Researcher: The target is a DUF1858 domain-containing protein from Clostridia, or possibly one domain of it: MKQITGQTMLYELMQGDYNTEAIAEVLSSIGMHCLTCPCALNEAVEDAAMVHGLEPDELVAKLNAAAFSK

The starting design is an 81-residue minibinder: SKAERKAELLLRLFEEFLKNSLDFVKTHPIPEAEKVLINLDLFREVIDSQVSSEEVRNYAAERTEEEKERVRAVLEERRRN

Here is the predicted structure of the unmutated complex.
């Protein structure tokens, strides 16, 4: 299973064997509703982080922890 | 099953995405609003790739085209004014 990076596109978070429910919960918990935002699906994780004033590496770490959780 | 839970999640996200789309198009600058058409197709493609139910995929395709028509109408009106 491929690790999430800053260059991963937001729509890719809904694909593959990632735990998409946990990912959506992480994003919601930090006030990011990117998966339901009409303009955001084709943006990279690092760009979404920067728009929301977050450190890209920190968001990537949280997303990987969620993606590979049970 | 895992596949059923994922399909249910994606439909829930899709419905919320659709609900947000027309309002976004009415309230944002035209270059950003135009991305909505691309992203509607992209979300439908995600559902096509991740959901095995033909019924769900057909529903998503129909809803996508309906929403694209509404979005196009709004964008056309905005460009004329």
């Amino acid at each position: 299973m491929k690790q999430i990076t800053g260059q991963t596109m937001l729509y890719e978070l809904m694909q593959g064997d990632y735990n998409t429910e946990a990912i959506a919960e992480v994003l919601s918990s930090i006030g990011m509703h990117c998966l339901t935002c009409p303009c955001a699906l084709n943006e990279a994780v690092e760009d979404a982080a920067m728009v929301h004033g977050l450190e890209p590496d920190e968001l990537v770490a949280k997303l990987n922890a969620a993606a590979f959780s049970k | 099953s895992k596949a059923e839970r994922k399909a249910e999640l994606l439909l829930r996200l899709f419905e919320e995405f659709l609900k947000n789309s027309l309002d976004f198009v009415k309230t944002h600058p035209i270059p950003e609003a135009e991305k909505v058409l691309i992203n509607l197709d992209l979300f439908r493609e995600v559902i096509d790739s991740q959901v095995s139910s033909e019924e769900v995929r057909n529903y998503a395709a129909e809803r996508t085209e309906e929403e694209k028509e509404r979005v196009r109408a709004v964008l056309e009106e905005r460009r004329r004014n």

Where does it sit?

Modeller: Its first two helices lie against two stretches of the target: one around Y11, M14 and T20, and a loop running from L35 to N42. All structures and outcomes here are computed predictions, judged at the interface, rather than measurements.

Researcher: Take F24Y with Q50L. Binder F24, on helix 1, rests against target P38 and C39. Q50, on helix 2, touches target Q15 and hydrogen-bonds to the G16 backbone.

Modeller: The design underperforms the start in silico, so both changes are dropped. Y24 keeps the same partners. Binder K6 gains hydrogen bonds to target Y18 and T20, while L50 loses the bond to G16. That loss may matter, but the pair doesn't separate the changes.

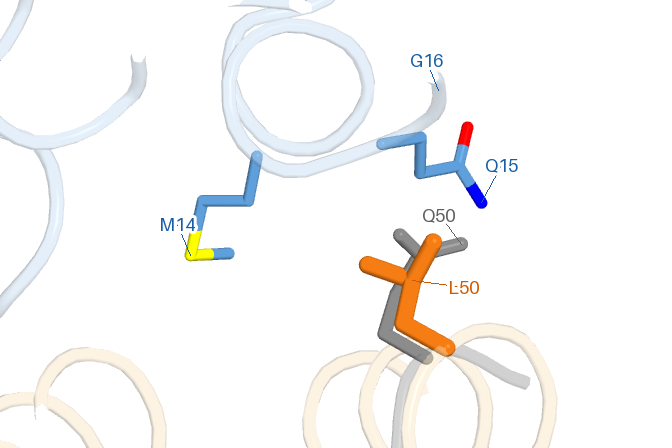
Q50L beside target M14, Q15 and G16, with the old side chain gray, the new one orange and target residues blue. Each close-up shows one of several predicted models, with close polar atoms joined by dashes; the text counts only contacts that most of the models share.

Researcher: What about L42R? That helix 2 leucine lies against target Y11, L41 and N42.

Modeller: Predicted binding is essentially unchanged, and leucine stays. Arginine still touches Y11 and L41 and hydrogen-bonds to N42, so its long hydrocarbon stem probably stands in for leucine.

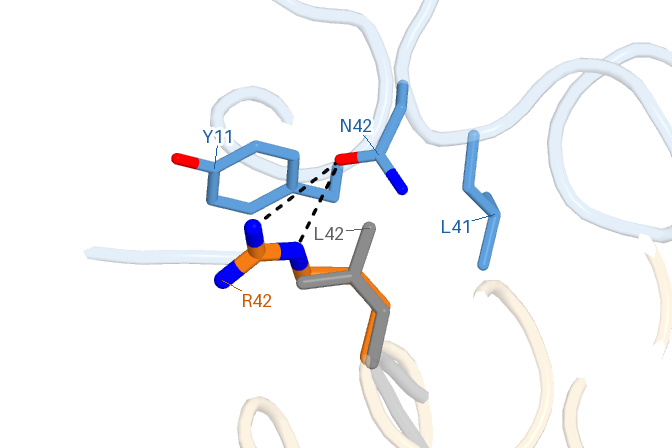
L42R with target Y11, L41 and N42.

Researcher: And L42Q at that position, together with N39T? Binder N39, also on helix 2, hydrogen-bonds to the backbone of target P38.

Modeller: A predicted loss, so neither is kept. T39 preserves the bond, but Q42 touches only target Y11, and binder N20 loses contact with P38. Thinner packing along the loop may be the cause, though either change could contribute.

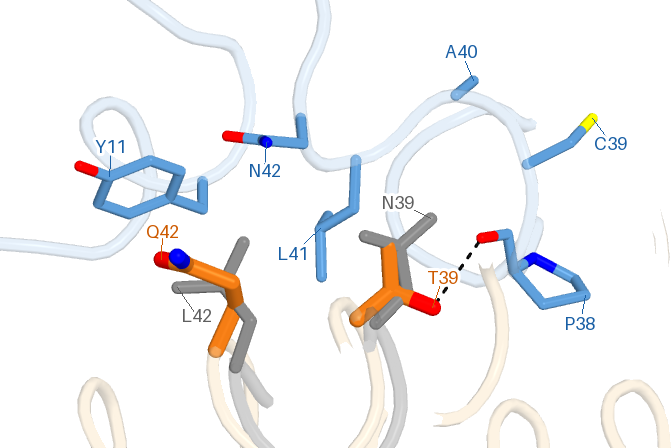
N39T and L42Q with target Y11 and P38 through N42.

Researcher: How does L9F fare? Binder L9, on helix 1, meets target T20 and E21.

Modeller: Predicted affinity increases, making this the best design so far. Phenylalanine keeps those partners and reaches target A24, so the larger ring probably covers that helix more fully. Elsewhere, binder K6 gains a hydrogen bond to the target's Y18 backbone, and Q50 loses its bond to G16.

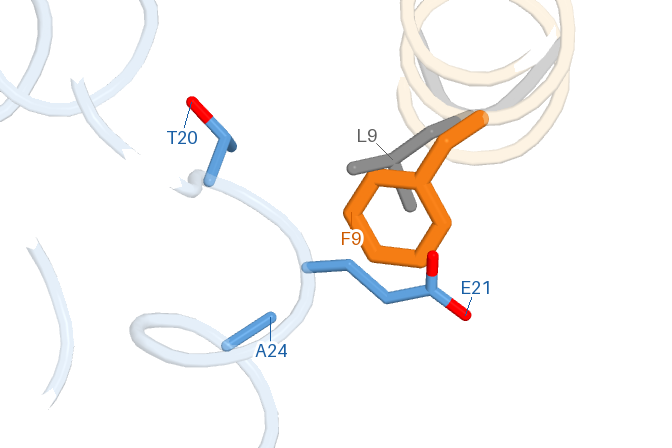
L9F with target T20, E21 and A24.

Researcher: Building on that, what does V46Y do? The helix 2 valine sits among target Y11, M14 and Q15.

Modeller: It brings a large predicted loss, and valine stays. The binder can't be placed reliably, so there are no new contacts to interpret. Tyrosine may be too bulky for a space that suits valine.

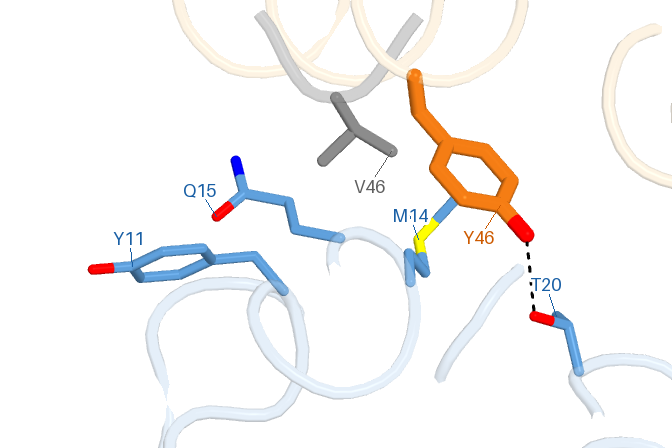
V46Y with target Y11, M14, Q15 and T20.

Researcher: Consider F17Y. This helix 1 ring contacts target T36, C37, P38 and L41.

Modeller: Predicted binding is reduced, so phenylalanine remains. Tyrosine keeps those contacts and adds a hydrogen bond to the P38 backbone, while binder N39 stops packing against P38. Perhaps the bond doesn't repay the cost of taking a hydroxyl out of water and fitting it there.

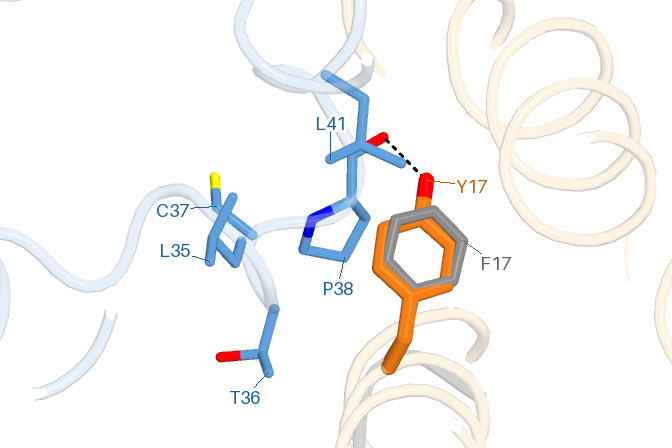
F17Y with target L35 through P38 and L41.

Researcher: What about L22P? Binder L22 is in helix 1 and has no lasting contact with the target.

Modeller: It outperforms the best design so far in silico and is carried forward. Proline has no stable target contact either, but binder K35 and N39 now touch target C39, and N39 hydrogen-bonds to the target's N42 backbone. Proline tends to bend or break helices, so it may shift how the binder meets the loop.

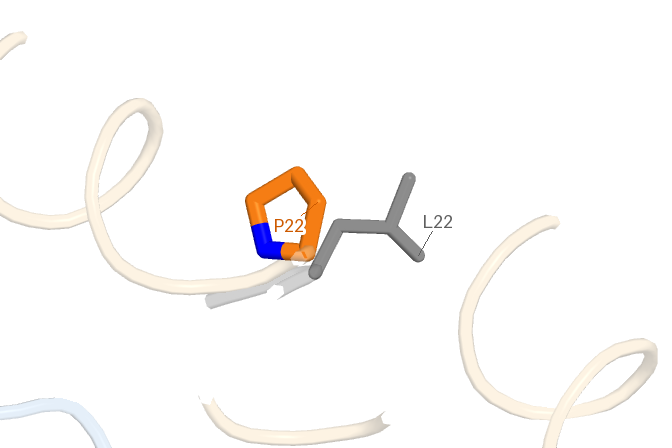
L22P, with no target residue near enough to draw.

Researcher: Suppose F9M and F24R come together. Binder F9 covers target T20, E21 and A24, and F24 covers P38 and C39.

Modeller: Predicted affinity decreases sharply, and both rings stay. M9 touches only E21, while R24 keeps its partners but puts a charge beside nonpolar side chains. Binder L13 also loses target L35. Either change could be responsible.

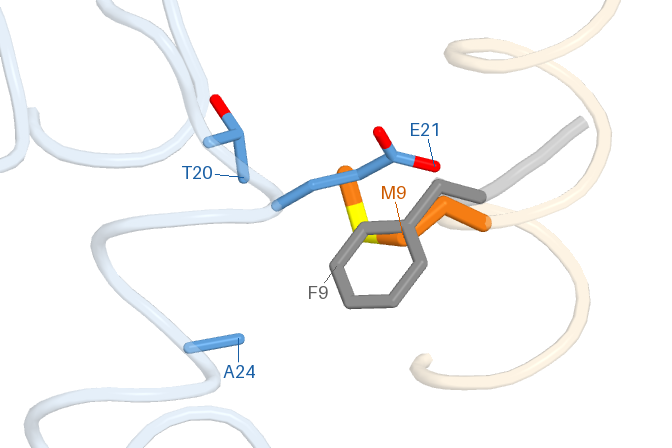
F9M with target T20, E21 and A24.

Researcher: And F43L? That helix 2 phenylalanine lies against target M14 and L41.

Modeller: It underperforms badly in silico and is discarded. Leucine reaches the same residues, but binder K35 and N39 lose their packing against target C39, and S49 loses a hydrogen bond to target Q15. The smaller side chain probably underfills the space, unsettling the wider interface.

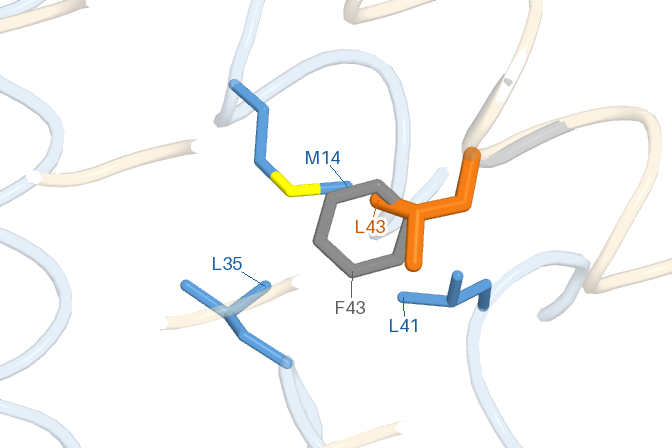
F43L with target M14, L35 and L41.

Researcher: What happens with K26R, at a helix 1 position with no persistent target contact?

Modeller: Predicted binding is about the same, so lysine stays. Arginine doesn't engage the target either, and binder N39 merely trades backbone partners along the loop. That fits a swap preserving charge outside the interface.

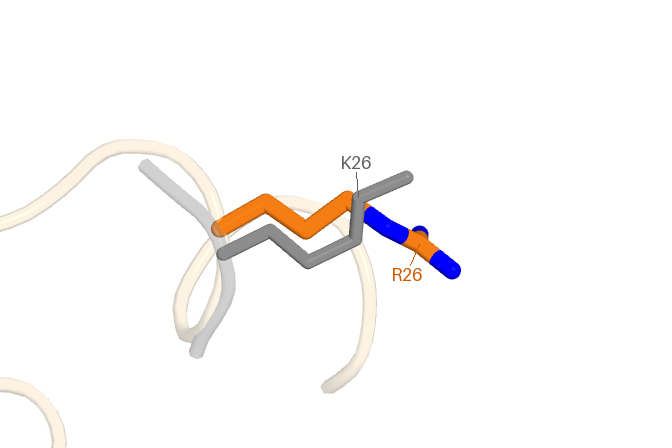
K26R, with no target residue close enough to show.

Researcher: Take S21V with S52P. Binder S21, on helix 1, grazes target P38, while S52, in a loop, has no regular target partner.

Modeller: A predicted gain, and both join the best design so far. V21 settles against P38, while P52 still lacks a stable contact. Binder N39 exchanges backbone bonds to target P38 and C39 for L41. Valine plausibly suits the nonpolar P38 ring, and proline may stiffen the binder's loop, but neither can be credited alone.

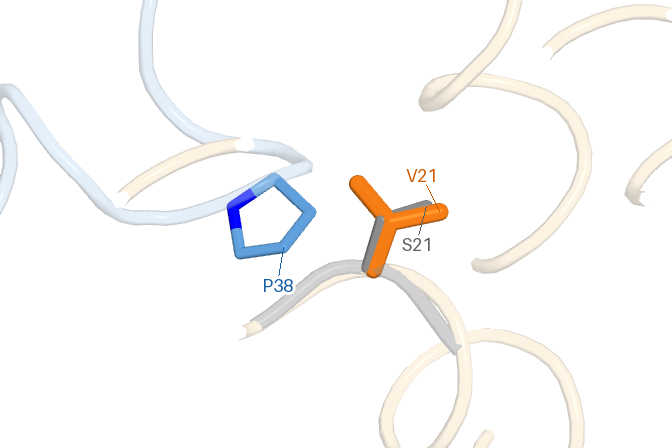
S21V with target P38.

Researcher: How about F17A with F24I? Binder F17 spans target T36, C37, P38 and L41, and F24 meets P38 and C39.

Modeller: Predicted binding is greatly reduced, so neither is adopted. A17 reaches only T36, whereas I24 keeps its partners. A cavity left by the F17 ring is a likely cause, although the changes aren't separated.

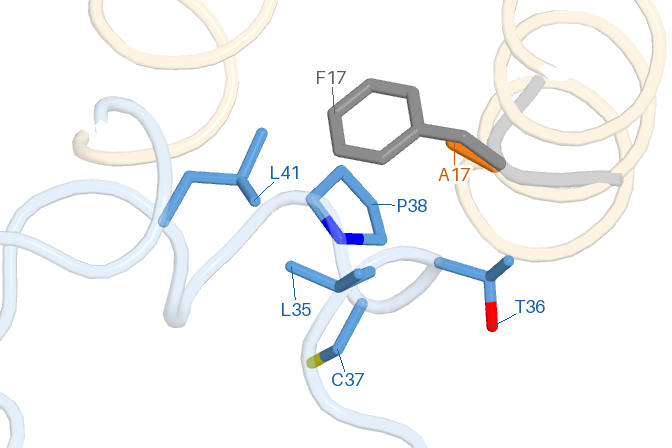
F17A with target L35 through P38 and L41.

Researcher: And F9R alone, replacing the ring over target T20, E21 and A24?

Modeller: The predicted loss is large, and F9 stays. Arginine only brushes A24 and forms no salt bridge with E21, despite their opposite charges. Binder L13 and L42 also lose target L35 and L41, respectively. This position seems to need broad nonpolar packing.

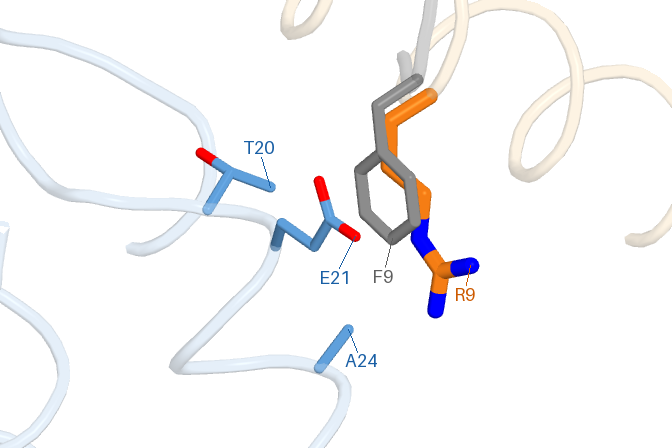
F9R with target T20, E21 and A24.

Researcher: What about N39M? Binder N39 now touches target P38, C39 and L41 and hydrogen-bonds to the backbone of A40 and L41.

Modeller: Predicted affinity decreases, so asparagine is retained. Methionine keeps the packing and adds target N42, but the hydrogen bonds disappear. The loop's exposed backbone probably prefers a polar partner.

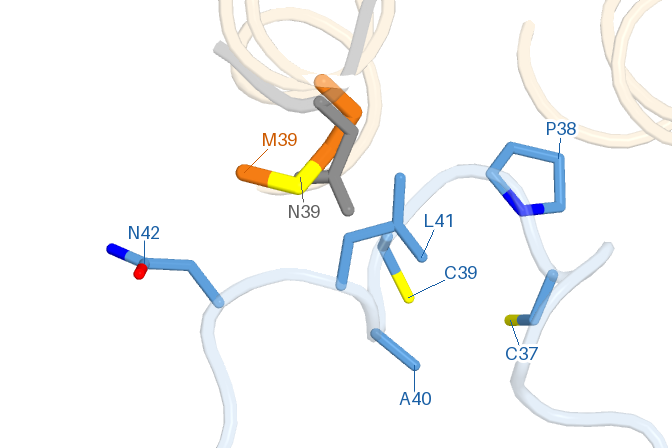
N39M with target C37 through N42.

Researcher: How does Q50M compare? At this stage, binder Q50 just rests against target Q15.

Modeller: Predicted binding is effectively unchanged, and glutamine stays. Methionine touches target Q15 and G16, and binder K6 gains a hydrogen bond to T20. Another long, flexible side chain apparently serves about equally well.

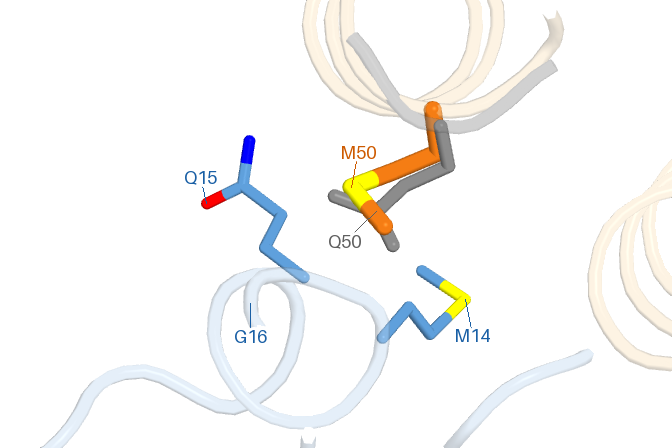
Q50M with target M14, Q15 and G16.

Researcher: Consider N20W with L42E. Binder N20, on helix 1, hydrogen-bonds to the target's T36 backbone and touches P38. Binder L42 meets Y11, L41 and N42.

Modeller: The design underperforms by a wide margin in silico and is dropped. No trustworthy bound arrangement emerges. Tryptophan may crowd the loop, or glutamate may bury a charge against nonpolar groups, but there are no contacts to settle it.

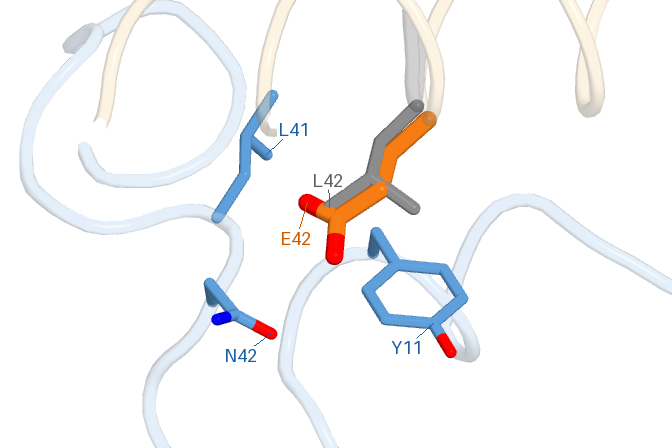
L42E with target Y11, L41 and N42.

Researcher: And E45R? That helix 2 glutamate only skims target Q15.

Modeller: Predicted affinity holds about level, and the change isn't kept. Arginine makes no sustained target contact, which probably explains why reversing the charge matters so little.

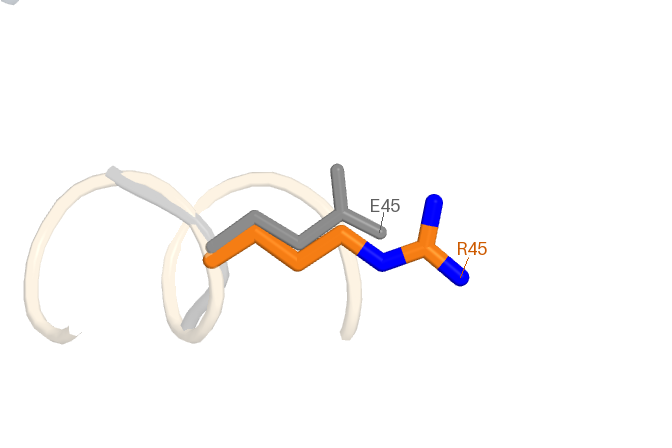
E45R, with no target residue within drawing range.

Researcher: What does Q50L do by itself, replacing the glutamine against target Q15?

Modeller: It gives a predicted loss, so Q50 remains. Leucine still touches Q15, but binder L42 loses target L41, binder V46 loses Y11, and hydrogen bonds rearrange elsewhere. Since methionine is tolerated, leucine's branched shape is a likelier problem than lost polarity. It may also have contributed to the earlier loss alongside F24Y.

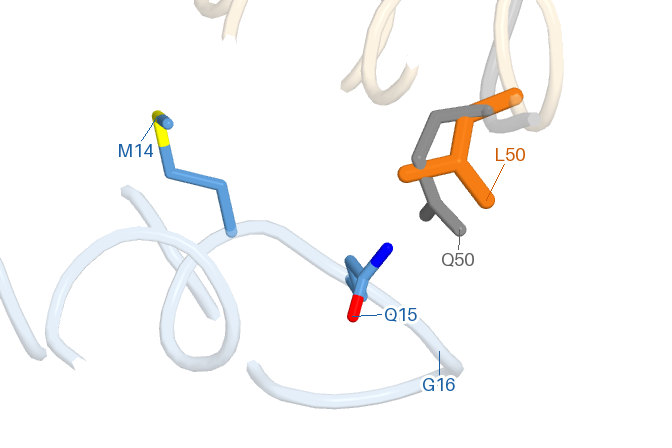
Q50L with target M14, Q15 and G16.

Researcher: Which design is best overall?

Modeller: The one carrying L9F, S21V, L22P and S52P. It far outperforms the start in silico, and its interface is predicted with confidence: SKAERKAEFLLRLFEEFLKNVPDFVKTHPIPEAEKVLINLDLFREVIDSQVPSEEVRNYAAERTEEEKERVRAVLEERRRN

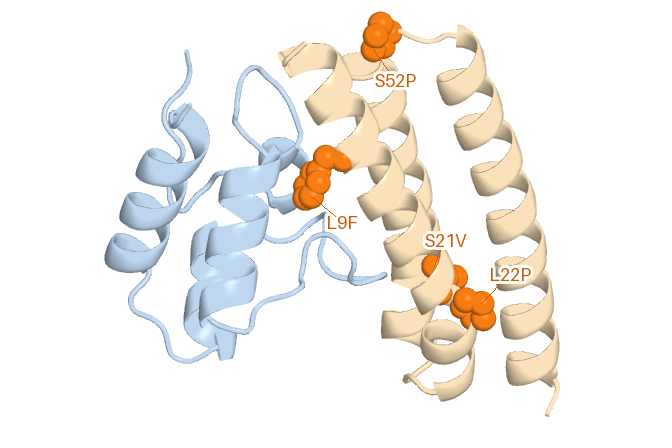
The whole final complex, with the target pale blue, the binder pale orange and side chains that differ from the start as orange spheres.

Researcher: So what does this target want from a binder?

Modeller: The predictions favor a nonpolar face built on phenylalanines: binder F9 over target T20, E21 and A24, F17 against the loop around P38, and F43 against M14 and L41. Binder V21 and F24 also cover P38, though neither position is varied alone, and compact V46 fits beside target Y11 and M14.

They also favor polar side chains facing the target's backbone, most clearly binder N39, with K6 and N20 making similar bonds in the model. Binder position 42 accepts leucine or arginine, and position 50 glutamine or methionine. Proline at binder position 22 seems to help indirectly, while the one at 52 is supported only together with V21.

The predictions argue against arginine at binder position 9, an added hydroxyl at 17, methionine at 39, a smaller leucine at 43, bulky tyrosine at 46 and leucine at 50. An extra hydrogen bond or contact is no guarantee of a predicted gain, because the side chain's shape and chemistry also have to suit its place.